Tuning a nanobody against an HPr phosphocarrier protein

The starting design is a nanobody that rests its three CDR loops and part of its framework against helices and loops of an HPr family phosphocarrier protein from Paenibacillaceae. Nothing here is measured: structures and outcomes alike are computed predictions.

Target sequence: MQKTYQVMSMSGIHARPAQKIAEVAQKYAEEVHLVKGGQMYNAKSLLMILSMGVRYKEEITVIATGEGSELIINEIGNLLCNK

Starting nanobody: QVQLQESGGGLVQTGGSLRLSCKASGRIFGIELLAWSRQAPGKQREFVASIYTGDDDTYYSGSVKGRFTVSRDNAKETVYLQMNDLKPEDSAVYYCAAVETYYDDGERGTKIYWGRGTQVTVSS

The predicted pose of the binder on its target:
């Protein structure tokens, strides 16, 4: 399952928001990925998230499979939208 | 512009302990976060632990939480990883990372610097 979100933080994804995303992703037993520009990034890795260089209004796709994938995608999507 | 040098790796028995060090040098004033990652043969590089330079807040991967402790000595520009209760699956090359925050045309950006790595091998 996947959903695409527009990043609404004026500062993009910095270390604090990136850590929150990684913490949420680690609760999910299966893999969670973020996609930017056709490149996949492990959402459980704080450093991979930071390496993405995500900026304000960029579109990021969240990919997860298996049981609970919709819930984890929505939770990470809320973080990307600065909720 | 930031250089990282890891040390302290080696061979240790299951259940043993090691302490890794990483010395940062160069233009380090913009470094927001110091971190450890690891890579075992045939595996992707895996996040291990991080520490914020501002308030020493720490974050751990689930696989090491409770066994590993990240800390730093600001006066020595050094970050440490204390690894206790080591297991064979902890065997990897351990990399130090530094996250620089910079401003480009009014926008905040991020750059990550990597060390050369230090080998940790945990025997049965």
């Amino acid at each position: 399952m996947q959903k695409t979100y527009q990043v609404m933080s004026m500062s993009g994804i910095h270390a604090r928001p990136a850590q929150k995303i990684a913490e949420v992703a680690q609760k999910y037993a299966e893999e969670v990925h973020l996609v930017k520009g056709g490149q996949m990034y492990n959402a459980k890795s704080l450093l991979m998230i930071l390496s993405m260089g995500v900026r304000y209004k960029e579109e990021i796709t969240v990919i997860a499979t298996g049981e609970g994938s919709e819930l984890i995608i929505n939770e990470i999507g809320n973080l990307l939208c600065n909720k | 512009q930031v250089q990282l040098q890891e040390s302290g790796g080696g061979l240790v028995q299951t259940g043993g302990s090691l302490r890794l060090s990483c010395k940062a040098s160069g233009r380090i004033f913009g470094i927001e976060l110091l971190a450890w990652s690891r890579q075992a043969p045939g595996k992707q590089r895996e996040f291990v632990a991080s520490i914020y330079t501002g308030d020493d807040d720490t974050y751990y991967s689930g696989s090491v939480k409770g066994r590993f402790t990240v800390s730093r000595d600001n006066a020595k520009e050094t970050v440490y990883l204390q690894m206790n209760d080591l297991k064979p699956e902890d065997s990897a090359v351990y990399y130090c990372a530094a996250v620089e925050t910079y401003y480009d045309d009014g926008e905040r950006g991020t750059k990550i610097y990597w060390g050369r790595g230090t080998q940790v091998t945990v025997s049965s």

Numbering runs sequentially along each chain. Binder L33, A35, F47, V99, I112 and W114 cover a hydrophobic patch formed by target L46, L47 and L50. Binder Y52 and Y59 lie along the target helix spanning A15 to Q26, while acidic binder residues pair with target R16 and R55. Each step modifies the baseline, the best design so far.

Problem: Binder G54 has no steady contact, and R108 lies against target H14. Can I order G54D/R108L without worrying about losing binding?

Solution: Yes, binding is predicted to improve, and this becomes the baseline. D54 forms a salt bridge with target R16, L108 covers target G12, I13 and H14, and binder Y103 reaches target S11. Charge pairing, better packing or both may explain the gain.

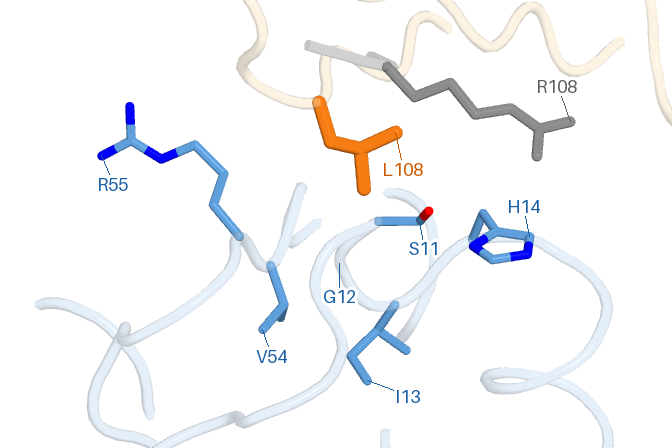
R108L beside target G12, I13 and H14, with the old side chain gray, the new one orange and the target blue. Throughout, dashed lines are the polar contacts of just the one model drawn; the description keeps to bonds found in a majority of the models.

Problem: Binder Y103 hydrogen-bonds to the backbone of target S11, L108 covers target G12 to H14, and T110 meets target L50. Does Y103W/L108R/T110K reduce affinity?

Solution: Yes, predicted affinity falls sharply. W103 has no steady partner and R108 only grazes target H14, though K110 meets target H14 and L50. Lost loop contacts and added positive charge near an arginine-bearing surface may both hurt.

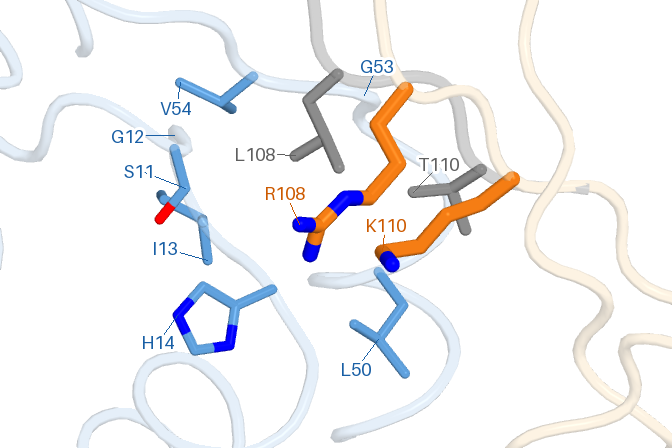
L108R/T110K beside target H14 and L50.

Problem: Binder G109 makes no lasting contact, and T110 touches target L50. What is the impact of G109L/T110P on binding strength?

Solution: Predicted strength is about the same, so the baseline stays. L109 reaches target R55 and P110 keeps target L50. Binder D104 gains a salt bridge to target R55 while binder Y103 leaves target S11, so gains and losses may cancel.

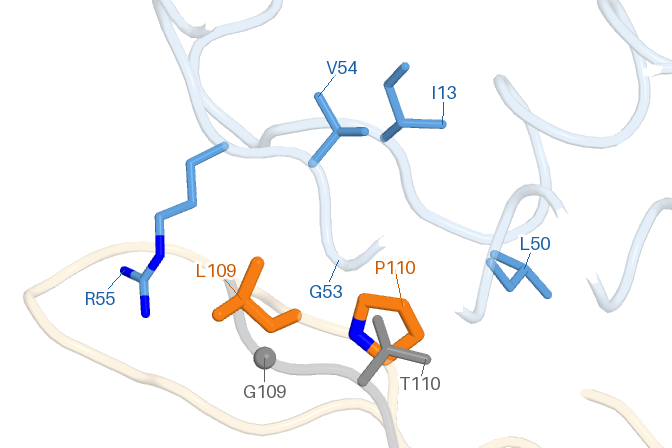
G109L/T110P beside target L50 and R55.

Problem: Binder Y52 lies on target A15, R16 and Q19, hydrogen-bonding to Q19 and the A15 backbone, and T110 touches target L50. Can I order Y52M/T110P without losing binding?

Solution: Yes, predicted binding improves greatly, and both swaps join the baseline. M52 covers the same three residues without those hydrogen bonds, P110 makes only light contact, and binder D57 now bonds to target Q19. Flexible methionine may let CDR2 settle better, though neither swap is tested alone.

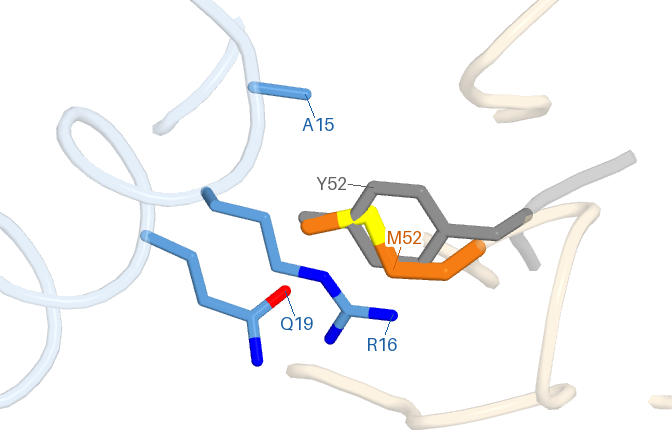
Y52M beside target A15, R16 and Q19.

Problem: Binder M52 covers target A15, R16 and Q19, L108 now grazes target R55, and P110 brushes target I13, L50 and G53. Does M52F/L108R/P110S reduce affinity?

Solution: No, modelled affinity seems steady, and the baseline stands. F52 keeps methionine's partners, R108 meets target S11 and H14, and S110 skims target L50. Position 52 apparently tolerates another sizeable nonpolar side chain.

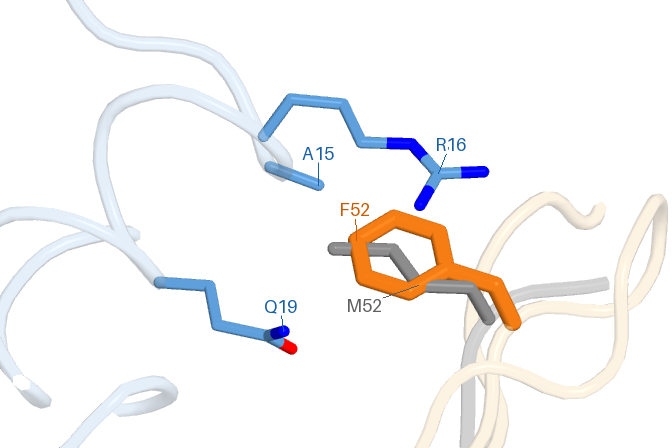
M52F beside target A15, R16 and Q19.

Problem: Binder L33 touches target L46, and D55 pairs with target R16. Binder Y59 spans target Q19, A22, E23, Q26 and L46, hydrogen-bonding to Q26 and the backbones of A22 and K44. How does L33G/D55N/Y59L affect binding strength?

Solution: Predicted strength drops steeply. G33 loses contact, N55 holds target R16 by a hydrogen bond in place of a salt bridge, and L59 keeps only target Q19, A22 and E23. All three losses plausibly contribute.

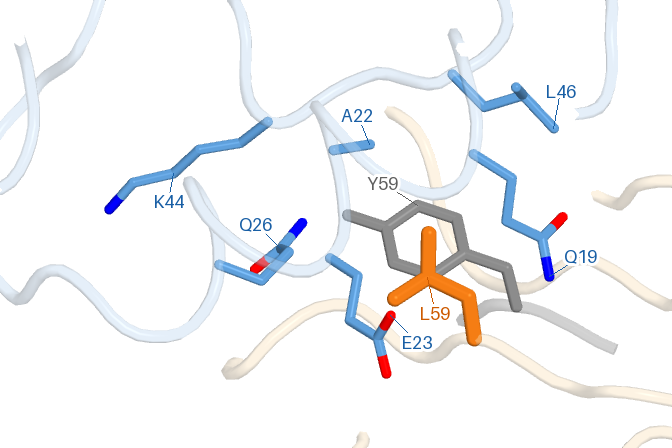
Y59L beside target A22, Q26, K44 and L46.

Problem: Binder T101 and G109 lack steady partners, and E107 pairs with target R55. Can I order T101D/E107D/G109L without losing binding?

Solution: Yes, binding is expected to improve, and all three swaps enter the baseline. D101 hydrogen-bonds to target H14, D107 keeps the salt bridge, and L109 rests on target G53 and R55. Binder D104 also pairs with that arginine, and the backbone of binder L108 bonds to target H14. CDR3 seems better anchored at both spots.

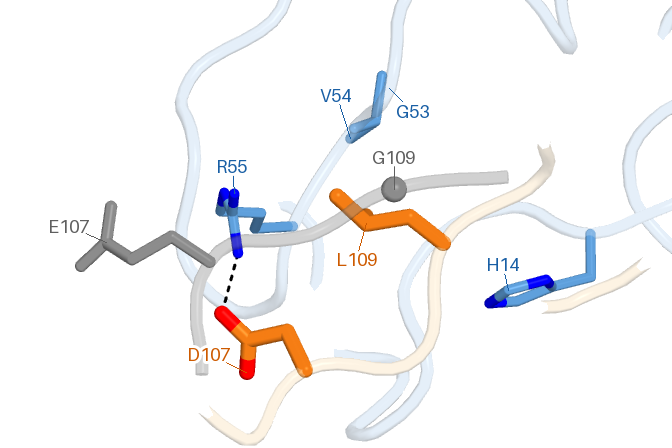
E107D/G109L beside target G53 and R55.

Problem: Binder E32 grazes target A15, M52 covers target A15, R16 and Q19, and D107 pairs with target R55. Does E32F/M52N/D107Y reduce affinity?

Solution: Yes, computed affinity decreases. F32 meets target A15, while N52 leaves it and bonds to target Q19. Y107 still touches target R55 but cannot form a salt bridge. The lost charge pair and reduced packing at 52 probably outweigh the gains.

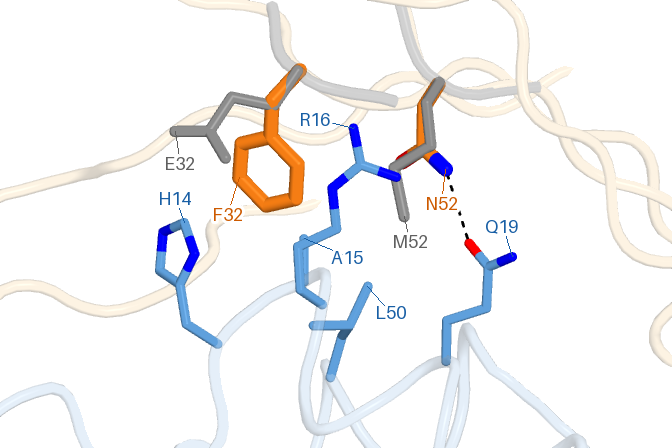
E32F/M52N beside target A15, R16 and Q19.

Problem: Binder Y59 bonds to target A22, Q26 and K44, D101 bonds to target H14, and P110 now rests on target H14 and L50. What does Y59R/D101T/P110L do to binding strength?

Solution: Modelled strength decreases greatly. R59 gains a salt bridge to target E23 but loses tyrosine's hydrogen bonds, T101 disengages, and L110 retains only target H14. The new charge pair apparently cannot cover these losses.

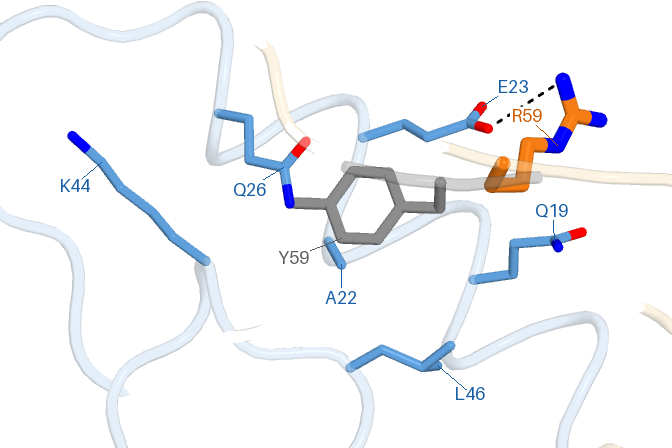
Y59R beside target Q19, E23 and Q26.

Problem: Binder S50 brushes target Q19 and L46, L109 meets target G53 and R55, and P110 meets target H14 and L50. Can I order S50N/L109N/P110Y without losing binding?

Solution: No, predicted binding drops. N50 bonds to target Q19 and Y110 to the backbone of target A15, but N109 loses contact. Binder V99 also leaves target L50, and binder D101 loses its bond to target H14, suggesting that the new contacts disturb the existing fit.

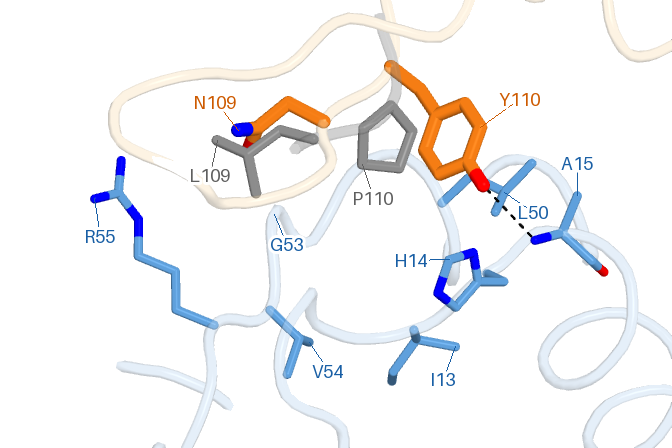
L109N/P110Y beside target A15, L50 and R55.

Problem: Binder Y59 bonds to target A22, Q26 and K44, and I112 touches target S51. Does Y59W/I112V reduce affinity?

Solution: Yes, predicted affinity falls a long way. V112 touches target L50 and S51, and W59 keeps tyrosine's packing partners but none of its hydrogen bonds. This suggests that an aromatic ring alone is not enough here.

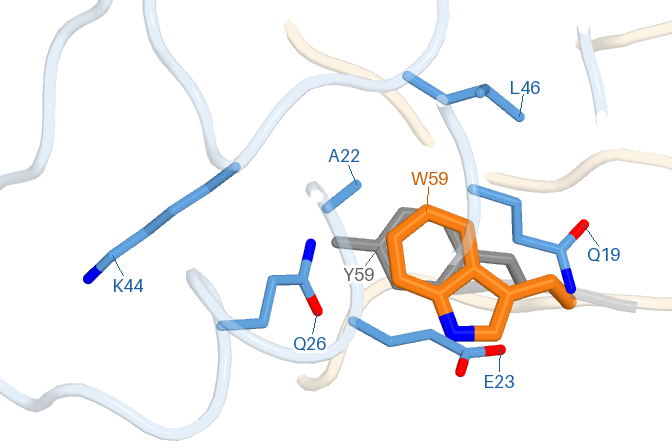
Y59W beside target A22, Q26 and K44.

Problem: Binder M52 covers target A15, R16 and Q19, and D55 pairs with target R16. What is the impact of M52A/D55S?

Solution: Computed binding strength decreases. Neither new residue holds a steady contact, probably because alanine is too short and serine lacks the charge to attract arginine.

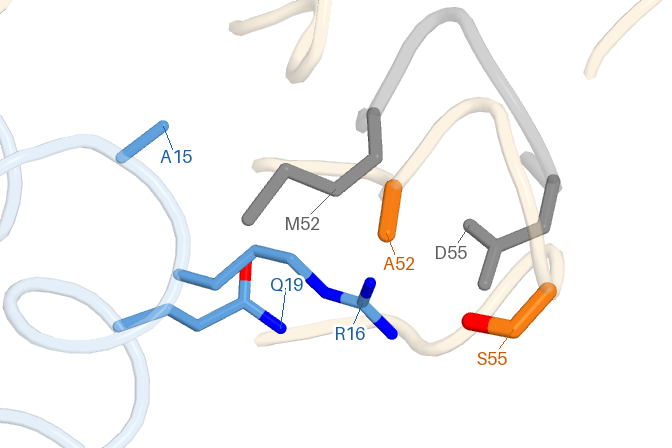
M52A/D55S beside target A15, R16 and Q19.

Problem: Binder Y59 links the target helix to target K44 and L46, and P110 sits on target H14 and L50. Can I order Y59W/P110I without losing binding?

Solution: No, a large drop is predicted. W59 touches only target A22, E23 and Q26, and I110 only target H14. Binder D101 and D104 lose their bonds to target H14 and R55, so both CDR2 and CDR3 may be unsettled.

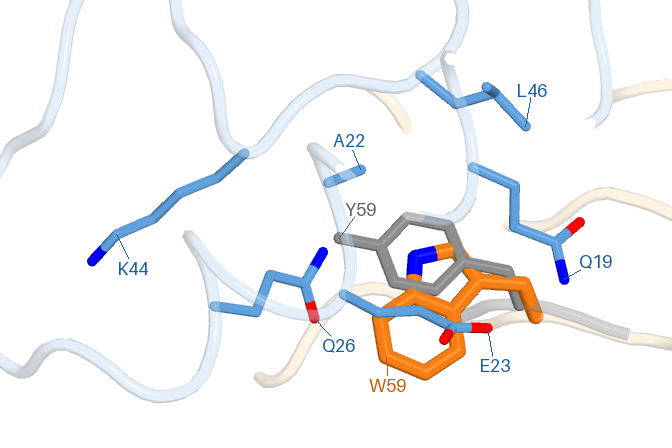
Y59W beside target A22, E23 and Q26.

Problem: Binder S50 skims target Q19 and L46, Y59 bonds to target A22, Q26 and K44, and L109 meets target G53 and R55. Does S50M/Y59R/L109M reduce affinity?

Solution: Yes, modelled affinity is much lower. M50 lies more fully against serine's partners and M109 keeps leucine's. R59 again pairs with target E23 at the expense of tyrosine's hydrogen bonds, which seems the likeliest cost.

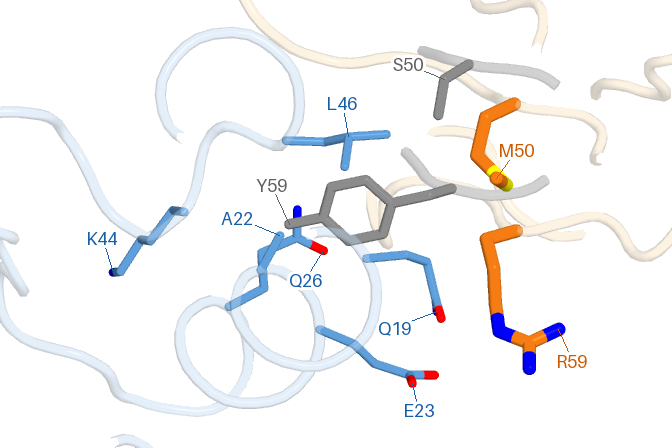
S50M/Y59R beside target Q19, E23 and L46.

Problem: Binder Y59 bonds to target A22, Q26 and K44, and D104 pairs with target R55. How does Y59I/D104S affect binding strength?

Solution: Predicted strength falls sharply. I59 touches target Q19, E23 and L46 without hydrogen bonds, and S104 has no lasting partner. Losing polar anchors in two loops probably explains the fall.

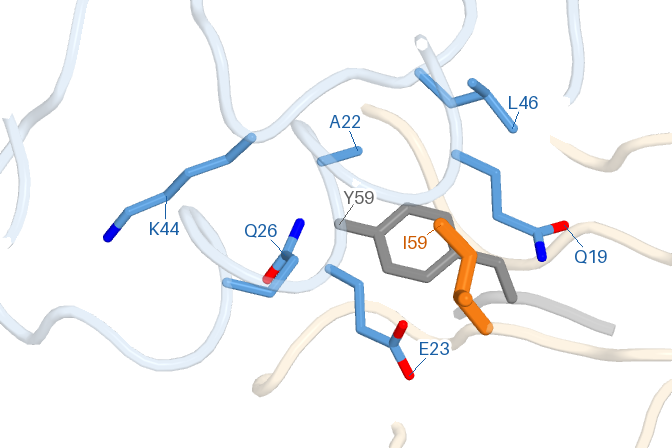
Y59I beside target Q19, E23 and L46.

Problem: Binder L33 and Y59 both touch target L46, and Y59 also grips the target helix. Can I order L33I/Y59W without losing binding?

Solution: No, binding is expected to drop greatly. I33 meets target A15 instead, and W59 keeps only target E23 and Q26. Both leave target L46, which may compound the loss of tyrosine's hydrogen bonds.

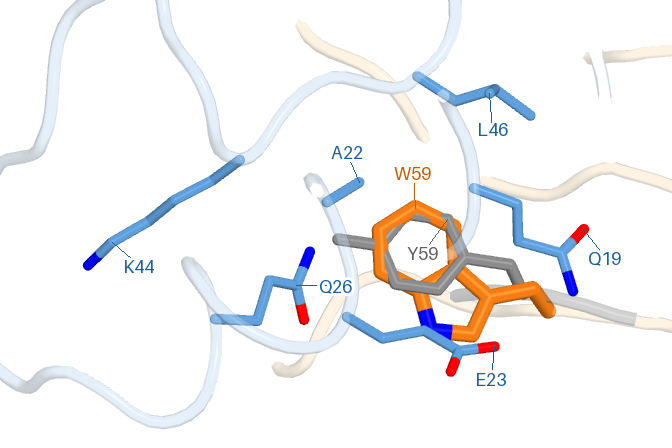
Y59W beside target E23, Q26 and L46.

The best design comes from the seventh step and carries Y52M/G54D/T101D/E107D/R108L/G109L/T110P. It is predicted to bind far better than the start, with a confidently modelled interface.

Final nanobody: QVQLQESGGGLVQTGGSLRLSCKASGRIFGIELLAWSRQAPGKQREFVASIMTDDDDTYYSGSVKGRFTVSRDNAKETVYLQMNDLKPEDSAVYYCAAVEDYYDDGDLLPKIYWGRGTQVTVSS

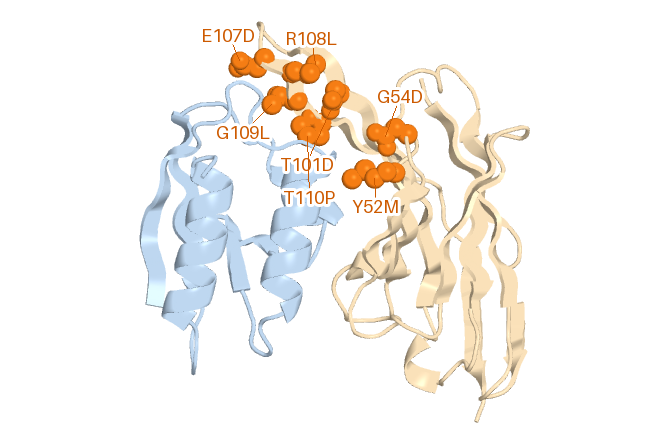
The final complex, with the target pale blue, the binder pale orange and side chains that differ from the start as orange spheres.

The predictions favor a binder that keeps its hydrophobic cover over target L46, L47 and L50, supplied by binder L33, A35, F47, V99 and W114. They favor tyrosine at binder 59, which combines packing with hydrogen bonds, and a sizeable nonpolar residue at 52, methionine or possibly phenylalanine.

Around that core, they favor acids at binder 54, 55 and 57 for target R16, and at 104 and 107 for target R55. Aspartate at binder 101 suits target H14, leucine at 109 suits target G53 and R55, and proline at 110 fits against target H14 and L50.

Because swaps always come in groups, each preference is an inference. The predictions argue against removing those acids, putting a small residue at binder 52 and, above all, replacing binder Y59: every design with leucine, isoleucine, arginine or tryptophan there fares far worse.